The target was a cupin domain-containing protein from Marispirochaeta, possibly a single domain of it: MKVRRINRIVDVAPVELRPGIMRRTLVHDADHMLCHFHLDKGAVLELHSHEAAQIGYVLSGKVEFFKEDGSSFVVIDGGAYYFSSWEKHGSRVLEDTDFVEFFSPGRPEYVDD

The starting design was a 71-residue minibinder: SEKLEGFKLFVKTLMEEFAPNMSLEDLEAVYDALKEIADRYAGFSEEELKEMEEYMEKLFEKAKKKLEEKQ

The predicted pose of the binder on its target:
């Protein structure tokens, strides 16, 4: 089980998940994870779900989150958002956006070395 | 401000809903990261940052004390 406890975004090298989507995992273990994300305007994260519940906070930018039922909501800088375990969600990045997200349990695909 | 209130909600949820299941080491690391984020990335004024830091410290100390009592 890998554990990371880094408190500064600048101290973590970004990982490109796909063009325009950069992840920095600050804290991780099997039970908890804190990440920073940078998303370029126009990026789309398609509907997906995962075991981890997540809470996020938009540091800057504008993102439209959408749900399986077709409903959606927009979050700008200063907004917090939450998705339950296994809740399907996606996002459309309307402006270059930076946000932080906390996951519980940790997401194994976002663990760094 | 709206940024301030949103960050308070974010931190409150972490400290009240998720911190009870953390180790003390993880709680401290998450808290230190949240302080750095508030200080350098959230865009708070000096007055807002002072208010946020006082709020966060109260939540952190409560969560830390609760975890220490489980030992």
């Amino acid at each position: 089980m890998k554990v990371r406890r880094i408190n500064r975004i600048v101290d973590v090298a970004p990982v490109e998940l796909r063009p325009g989507i950069m992840r920095r995992t600050l804290v991780h273990d099997a039970d908890h994870m804190l990440c920073h994300f940078h998303l370029d305007k126009g990026a789309v994260l398609e509907l997906h779900s995962h075991e981890a519940a997540q809470i996020g906070y938009v540091l800057s930018g504008k993102v439209e989150f959408f749900k399986e039922d077709g409903s959606s909501f927009v979050v700008i800088d200063g907004g917090a958002y939450y998705f339950s375990s296994w809740e399907k969600h996606g996002s459309r990045v309307l402006e270059d956006t930076d946000f932080v997200e906390f996951f519980s349990p940790g997401r194994p695909e976002y663990v760094d070395d | 401000s709206e940024k301030l209130e949103g960050f308070k909600l974010f931190v409150k949820t972490l400290m009240e809903e998720f911190a009870p299941n953390m180790s003390l080491e993880d709680l401290e690391a998450v808290y230190d990261a949240l302080k750095e984020i508030a200080d350098r990335y959230a865009g708070f004024s000096e007055e807002e940052l002072k208010e946020m830091e006082e709020y966060m410290e109260k939540l952190f100390e409560k969560a830390k004390k609760k975890l220490e009592e489980k030992q």

The site was a largely hydrophobic strand surface (Val27, Leu34, Ile55, Tyr57, Leu59, Val100, Phe102), bordered by Asp29, His32 and an N-terminal segment carrying Arg5 and Arg8. Binder helix 1 lay over Ile55, Tyr57 and Phe102, while helix 2 followed the N-terminal segment. All structures and outcomes below were computed, and no binding was measured.

The first candidate combined E25F, in helix 2, with A42L, in the following loop. Glu25 had rested against target Arg5, and Ala42 had grazed target Leu59. Scoring suggested much poorer binding. Leu42 reached target Tyr57 and Leu59, but Phe25 hardly met Arg5, and binder Lys3 lost its salt bridge to target Asp77. Removing an acid beside an arginine may have been costly.

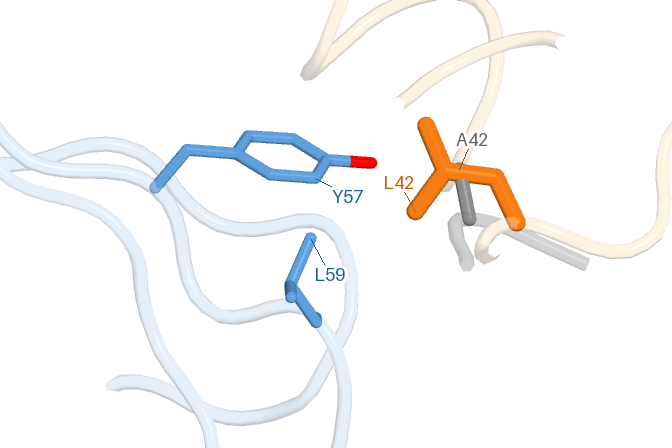
A42L beside target Tyr57 and Leu59, with the old side chain gray, the new one orange and target residues blue. The close-ups each come from a single predicted structure, whose polar contacts are dashed; only those that persist from model to model count as bonds in the text.

N21Q and M22I altered the end of helix 1 and the adjoining loop. Asn21 had brushed target His32, and Met22 had packed against His32 and Phe102. The pair appeared strongly detrimental to predicted binding. Gln21 made only glancing contacts, and Ile22 kept His32 but lost Phe102, perhaps because a short, branched side chain could not span both.

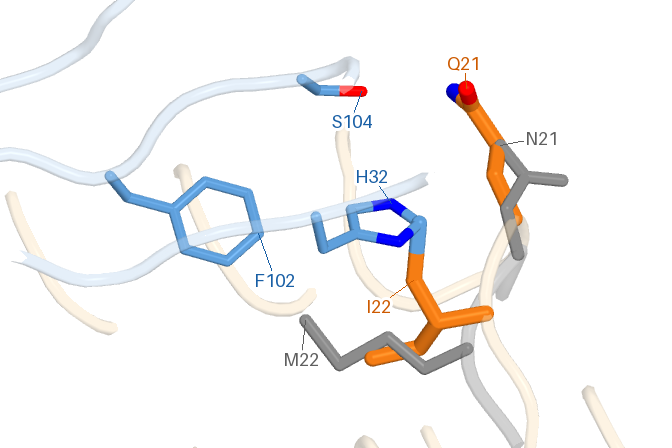
M22I and N21Q near target His32, Phe102 and Ser104.

I37S was paired with F44Y. Ile37, in helix 2, had lightly touched target Ile9, Leu59 and Val100, and loop residue Phe44 had skimmed target Tyr57. Bearing these substitutions, the binder was predicted to bind far less strongly. No reliable pose emerged; serine may have left a hydrophobic patch poorly covered.

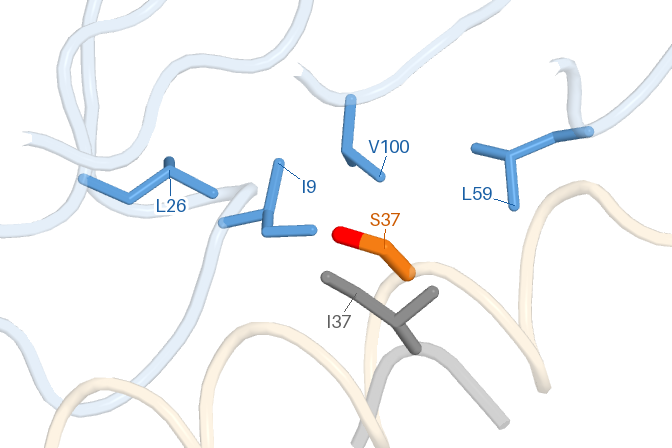
I37S among target Ile9, Leu26, Leu59 and Val100.

The next candidate carried K3E and I37K. Besides Ile37, it replaced Lys3 of helix 1, which had a backbone hydrogen bond to target Tyr57, contact with Gly78 and the Asp77 salt bridge. The predicted consequence was greatly weakened binding. The model again could not place the binder confidently. An acid facing Asp77 and a charge among hydrophobic residues were both plausible causes.

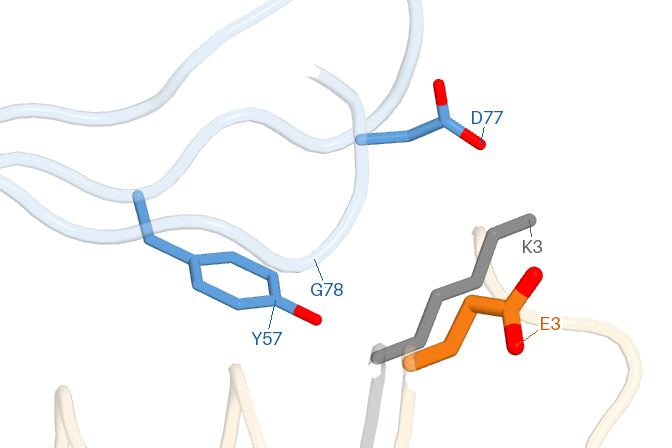
K3E beside target Tyr57, Asp77 and Gly78.

L9F and F10P fell in helix 1. Leu9 had just reached target Ala80, whereas Phe10 had covered target Ile55, Gly56, Tyr57 and Val100. Scoring suggested far poorer binding. The complex had no dependable arrangement, possibly because proline, lacking a backbone NH, disrupted the helix.

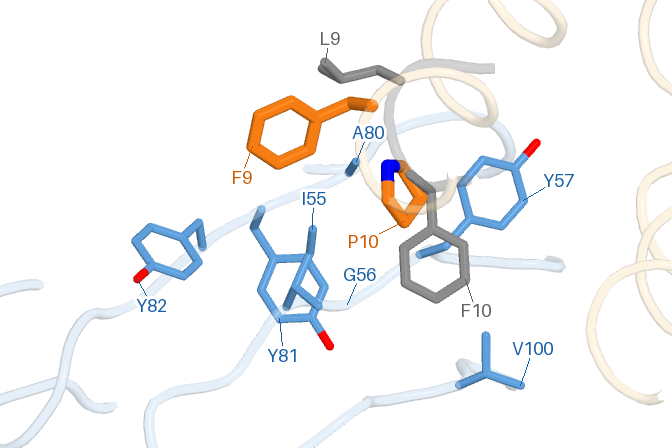
F10P and L9F near target Ile55, Gly56, Tyr57, Ala80 and Val100.

A33F and Y41N changed helix 2, where Ala33 had contacted target Asn7 and Tyr41 had lain against target Ile9 and Leu59. They appeared highly detrimental to modelled binding. Phe33 added target Leu26, Leu34 and Val100, but Asn41 lost Ile9, and binder Val30 left target Val27. The new ring may have been too bulky, or the tyrosine hard to spare.

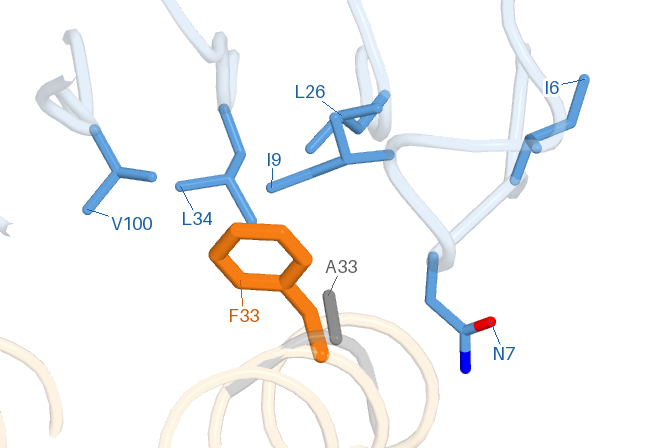
A33F among target Asn7, Leu26, Leu34 and Val100.

E17N came with D26T. Glu17, in helix 1, had no lasting target contact; Asp26, in helix 2, had formed a salt bridge with target Arg5 but sat close to target Asp29. With these substitutions, the binder was predicted to bind more strongly, and it became the working design. Thr26 hydrogen-bonded to Asp29 and packed against it and His32, while binder Asp32 took over the Arg5 bridge. Relief of charge repulsion was the likely reason, although Asn17, still away from the target, was not tested separately.

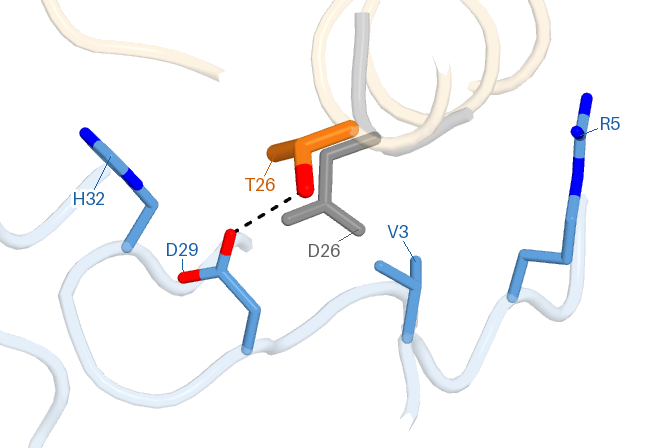
D26T near target Val3, Arg5, Asp29 and His32.

F10Y and L14F enlarged two helix 1 residues: Phe10, on its patch around target Ile55, and Leu14, on target Phe102. The computed consequence was weakened binding. Tyr10 hydrogen-bonded to the Ile55 backbone but lost Val100, and Phe14 stayed on Phe102. Binder Tyr41 also lost a hydrogen bond to the target Ile9 backbone. The extra bulk or the hydroxyl may have fitted poorly.

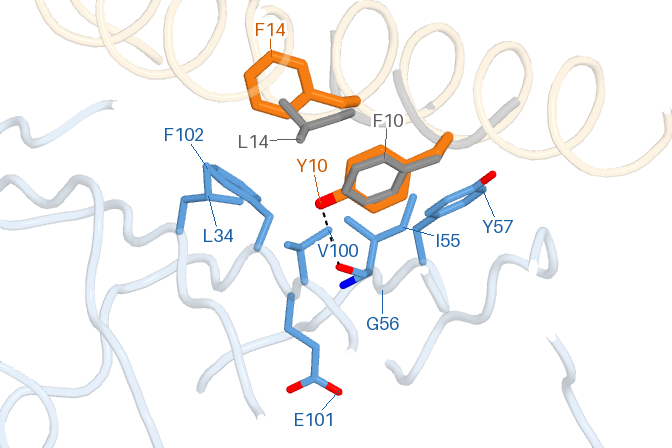
F10Y and L14F against target Ile55, Gly56, Tyr57, Val100 and Phe102.

F7M and F10A removed two helix 1 rings, both of which had contacted target Tyr57, with Phe10 also covering Ile55, Gly56 and Val100. Scoring suggested essentially unchanged binding, and the working design was retained. Met7 and Ala10 both touched Tyr57, and binder Phe18 gained target Ile55, perhaps compensating. A ring thus seemed dispensable at both positions.

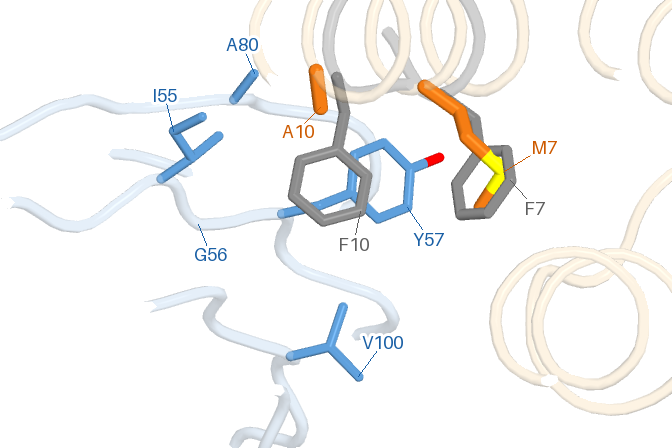
F10A and F7M near target Ile55, Gly56, Tyr57 and Val100.

L14A and E36D shortened Leu14, which had met target Phe102, and Glu36 of helix 2, which had lain along target Asn7 and Arg8. The edits appeared detrimental to predicted binding. Ala14 still touched Phe102, Asp36 kept only Arg8, and binder Tyr41 lost its hold on the target Ile9 backbone and Val10. Reduced reach at either position could have been responsible.

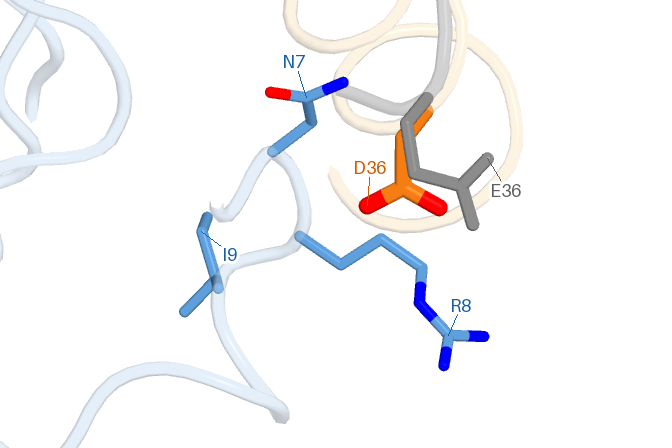
E36D beside target Asn7, Arg8 and Ile9.

F10E and E36F exchanged a ring and an acid, the former from the target's Ile55 patch and the latter from beside its Asn7 and Arg8. So substituted, the binder was expected to bind much less strongly. Glu10 lost Val100, while Phe36 kept both neighbours. Since alanine had been tolerated at position 10, burying a charge there seemed a likelier cause than losing the ring, though the acid lost near Arg8 may also have mattered.

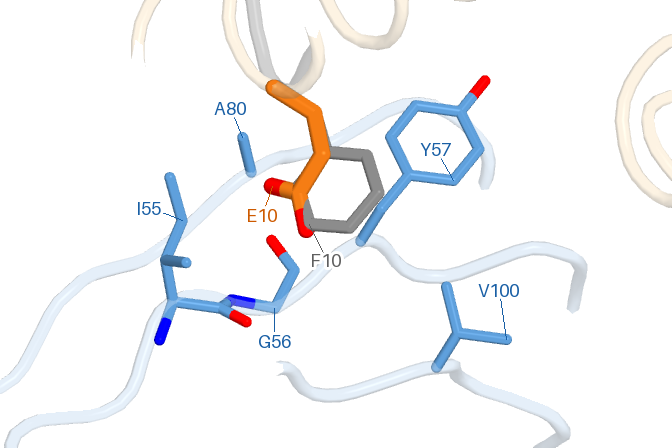
F10E against target Ile55, Gly56, Tyr57 and Val100.

F7K and E25F replaced Phe7, on target Tyr57, and Glu25, by then on target Val3. The predicted consequence was sharply weakened binding. Lys7 remained on Tyr57, and Phe25 shifted to target Arg5. Both candidates containing E25F had fared badly, which cast suspicion on it, but a charge at position 7 may have contributed.

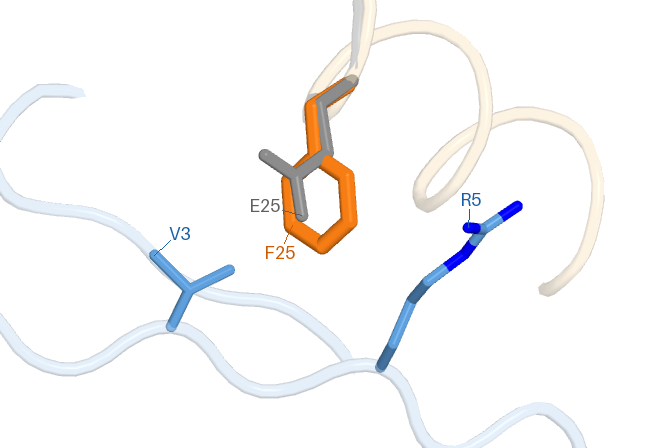
E25F near target Val3 and Arg5.

A33V and A42V enlarged two alanines. Ala33 had only grazed target Asn7, Val27 and Leu34, and Ala42 target Leu59. Scoring suggested better binding, and both edits entered the working design. Val33 nestled among target Ile6, Leu26, Val27 and Leu34, Val42 met target Tyr57, and binder Glu36 hydrogen-bonded to the target Ile9 backbone. The Lys3 salt bridge was lost. Valine probably filled space without the crowding that phenylalanine or leucine may have caused, though neither edit was isolated.

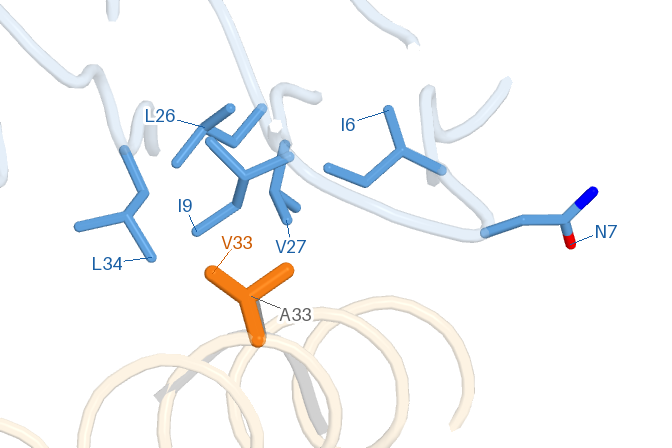
A33V among target Ile6, Leu26, Val27 and Leu34.

N21K and K58R involved Asn21, at the fringe of target His32, and Lys58 of helix 3, which had no persistent target contact. They appeared inconsequential for modelled binding and were not kept. Lys21 likewise only brushed His32, and Arg58 stayed clear, consistent with peripheral roles.

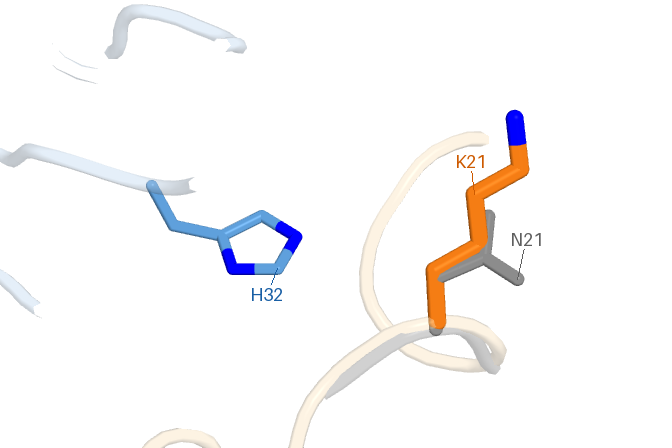
N21K beside target His32.

M22F and E28I changed Met22, on target His32 and Phe102, and Glu28 of helix 2, marginally touching target Arg5. Bearing these edits, the binder was predicted to bind with about the same strength, so the working design stood. Ile28 remained marginal, and Phe22 kept both contacts, apparently supplying the reach that isoleucine had lacked.

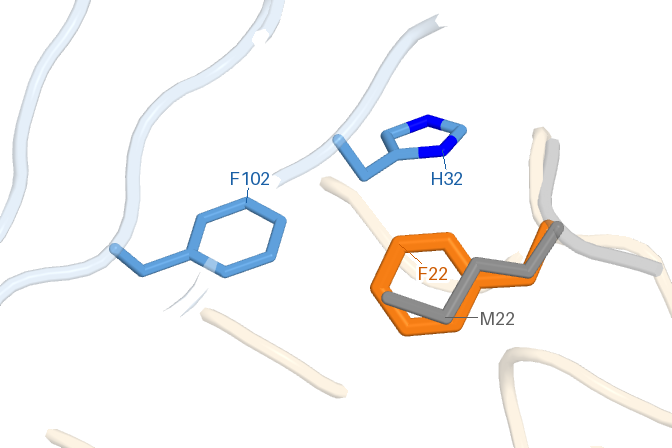
M22F against target His32 and Phe102.

E2V and D32E altered Glu2, which had skimmed target Gly78 from helix 1, and Asp32, the partner of target Arg5. The computed consequence was preserved binding, and neither edit was adopted. Val2 packed against Gly78, while Glu32 lost the salt bridge. Either both changes were minor or they offset each other.

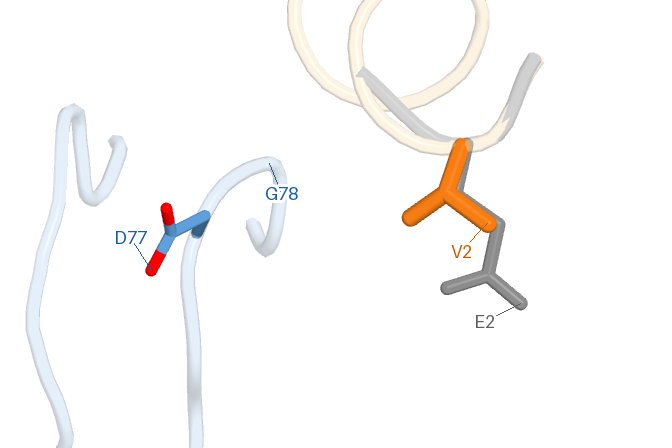
E2V near target Asp77 and Gly78.

F7V and M22W replaced Phe7, on target Tyr57, and Met22, on target His32 and Phe102. Scoring suggested much poorer binding. Both new residues kept those partners, but binder Ala29 and Val30 left target Val27, and Glu36 lost its hydrogen bond to target Ile9. Tryptophan may have displaced helix 2, or valine may have covered Tyr57 inadequately.

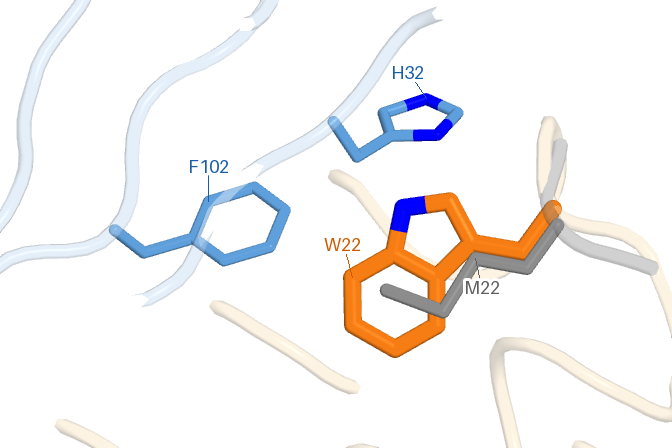
M22W against target His32 and Phe102.

The best design carried E17N, D26T, A33V and A42V, and was predicted to bind far better than the start, with a confidently modelled interface: SEKLEGFKLFVKTLMENFAPNMSLETLEAVYDVLKEIADRYVGFSEEELKEMEEYMEKLFEKAKKKLEEKQ

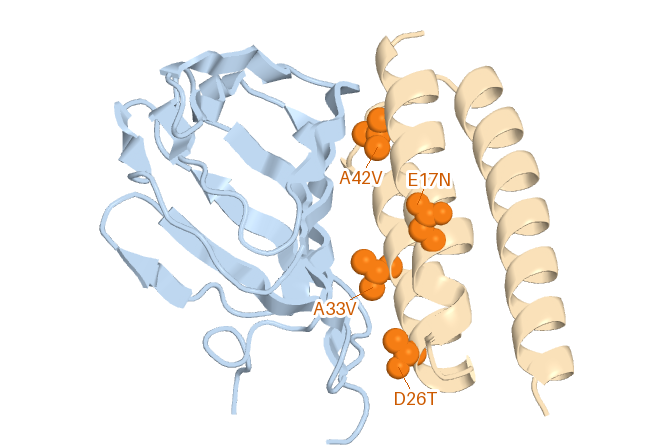
The final complex, with the target pale blue, the binder pale orange and side chains differing from the start as orange spheres.

Although edits were only tested in pairs, the predictions favored closely fitted hydrophobic side chains over the target's strands. On the binder, these were phenylalanine or methionine at 7 against target Tyr57, phenylalanine at 10 (alanine was tolerated) near Ile55, leucine at 14 and phenylalanine at 18 on Phe102, and methionine or phenylalanine at 22 across His32 and Phe102. Further along, they favored valine at 33 beside target Leu26, Val27 and Leu34, isoleucine at 37 on Val100, tyrosine at 41 on Ile9 and Leu59, and valine at 42 on Tyr57. At the polar rim, they favored a neutral hydrogen-bonding residue at binder position 26 facing target Asp29, and retaining Glu25 and Glu36 along the arginine-bearing segment. Features of poorly predicted candidates, and so best avoided, included charges at binder positions 7, 10 or 37, serine at 37, proline within helix 1, an acid facing target Asp77, isoleucine or tryptophan at 22, and phenylalanine at 25 or 33.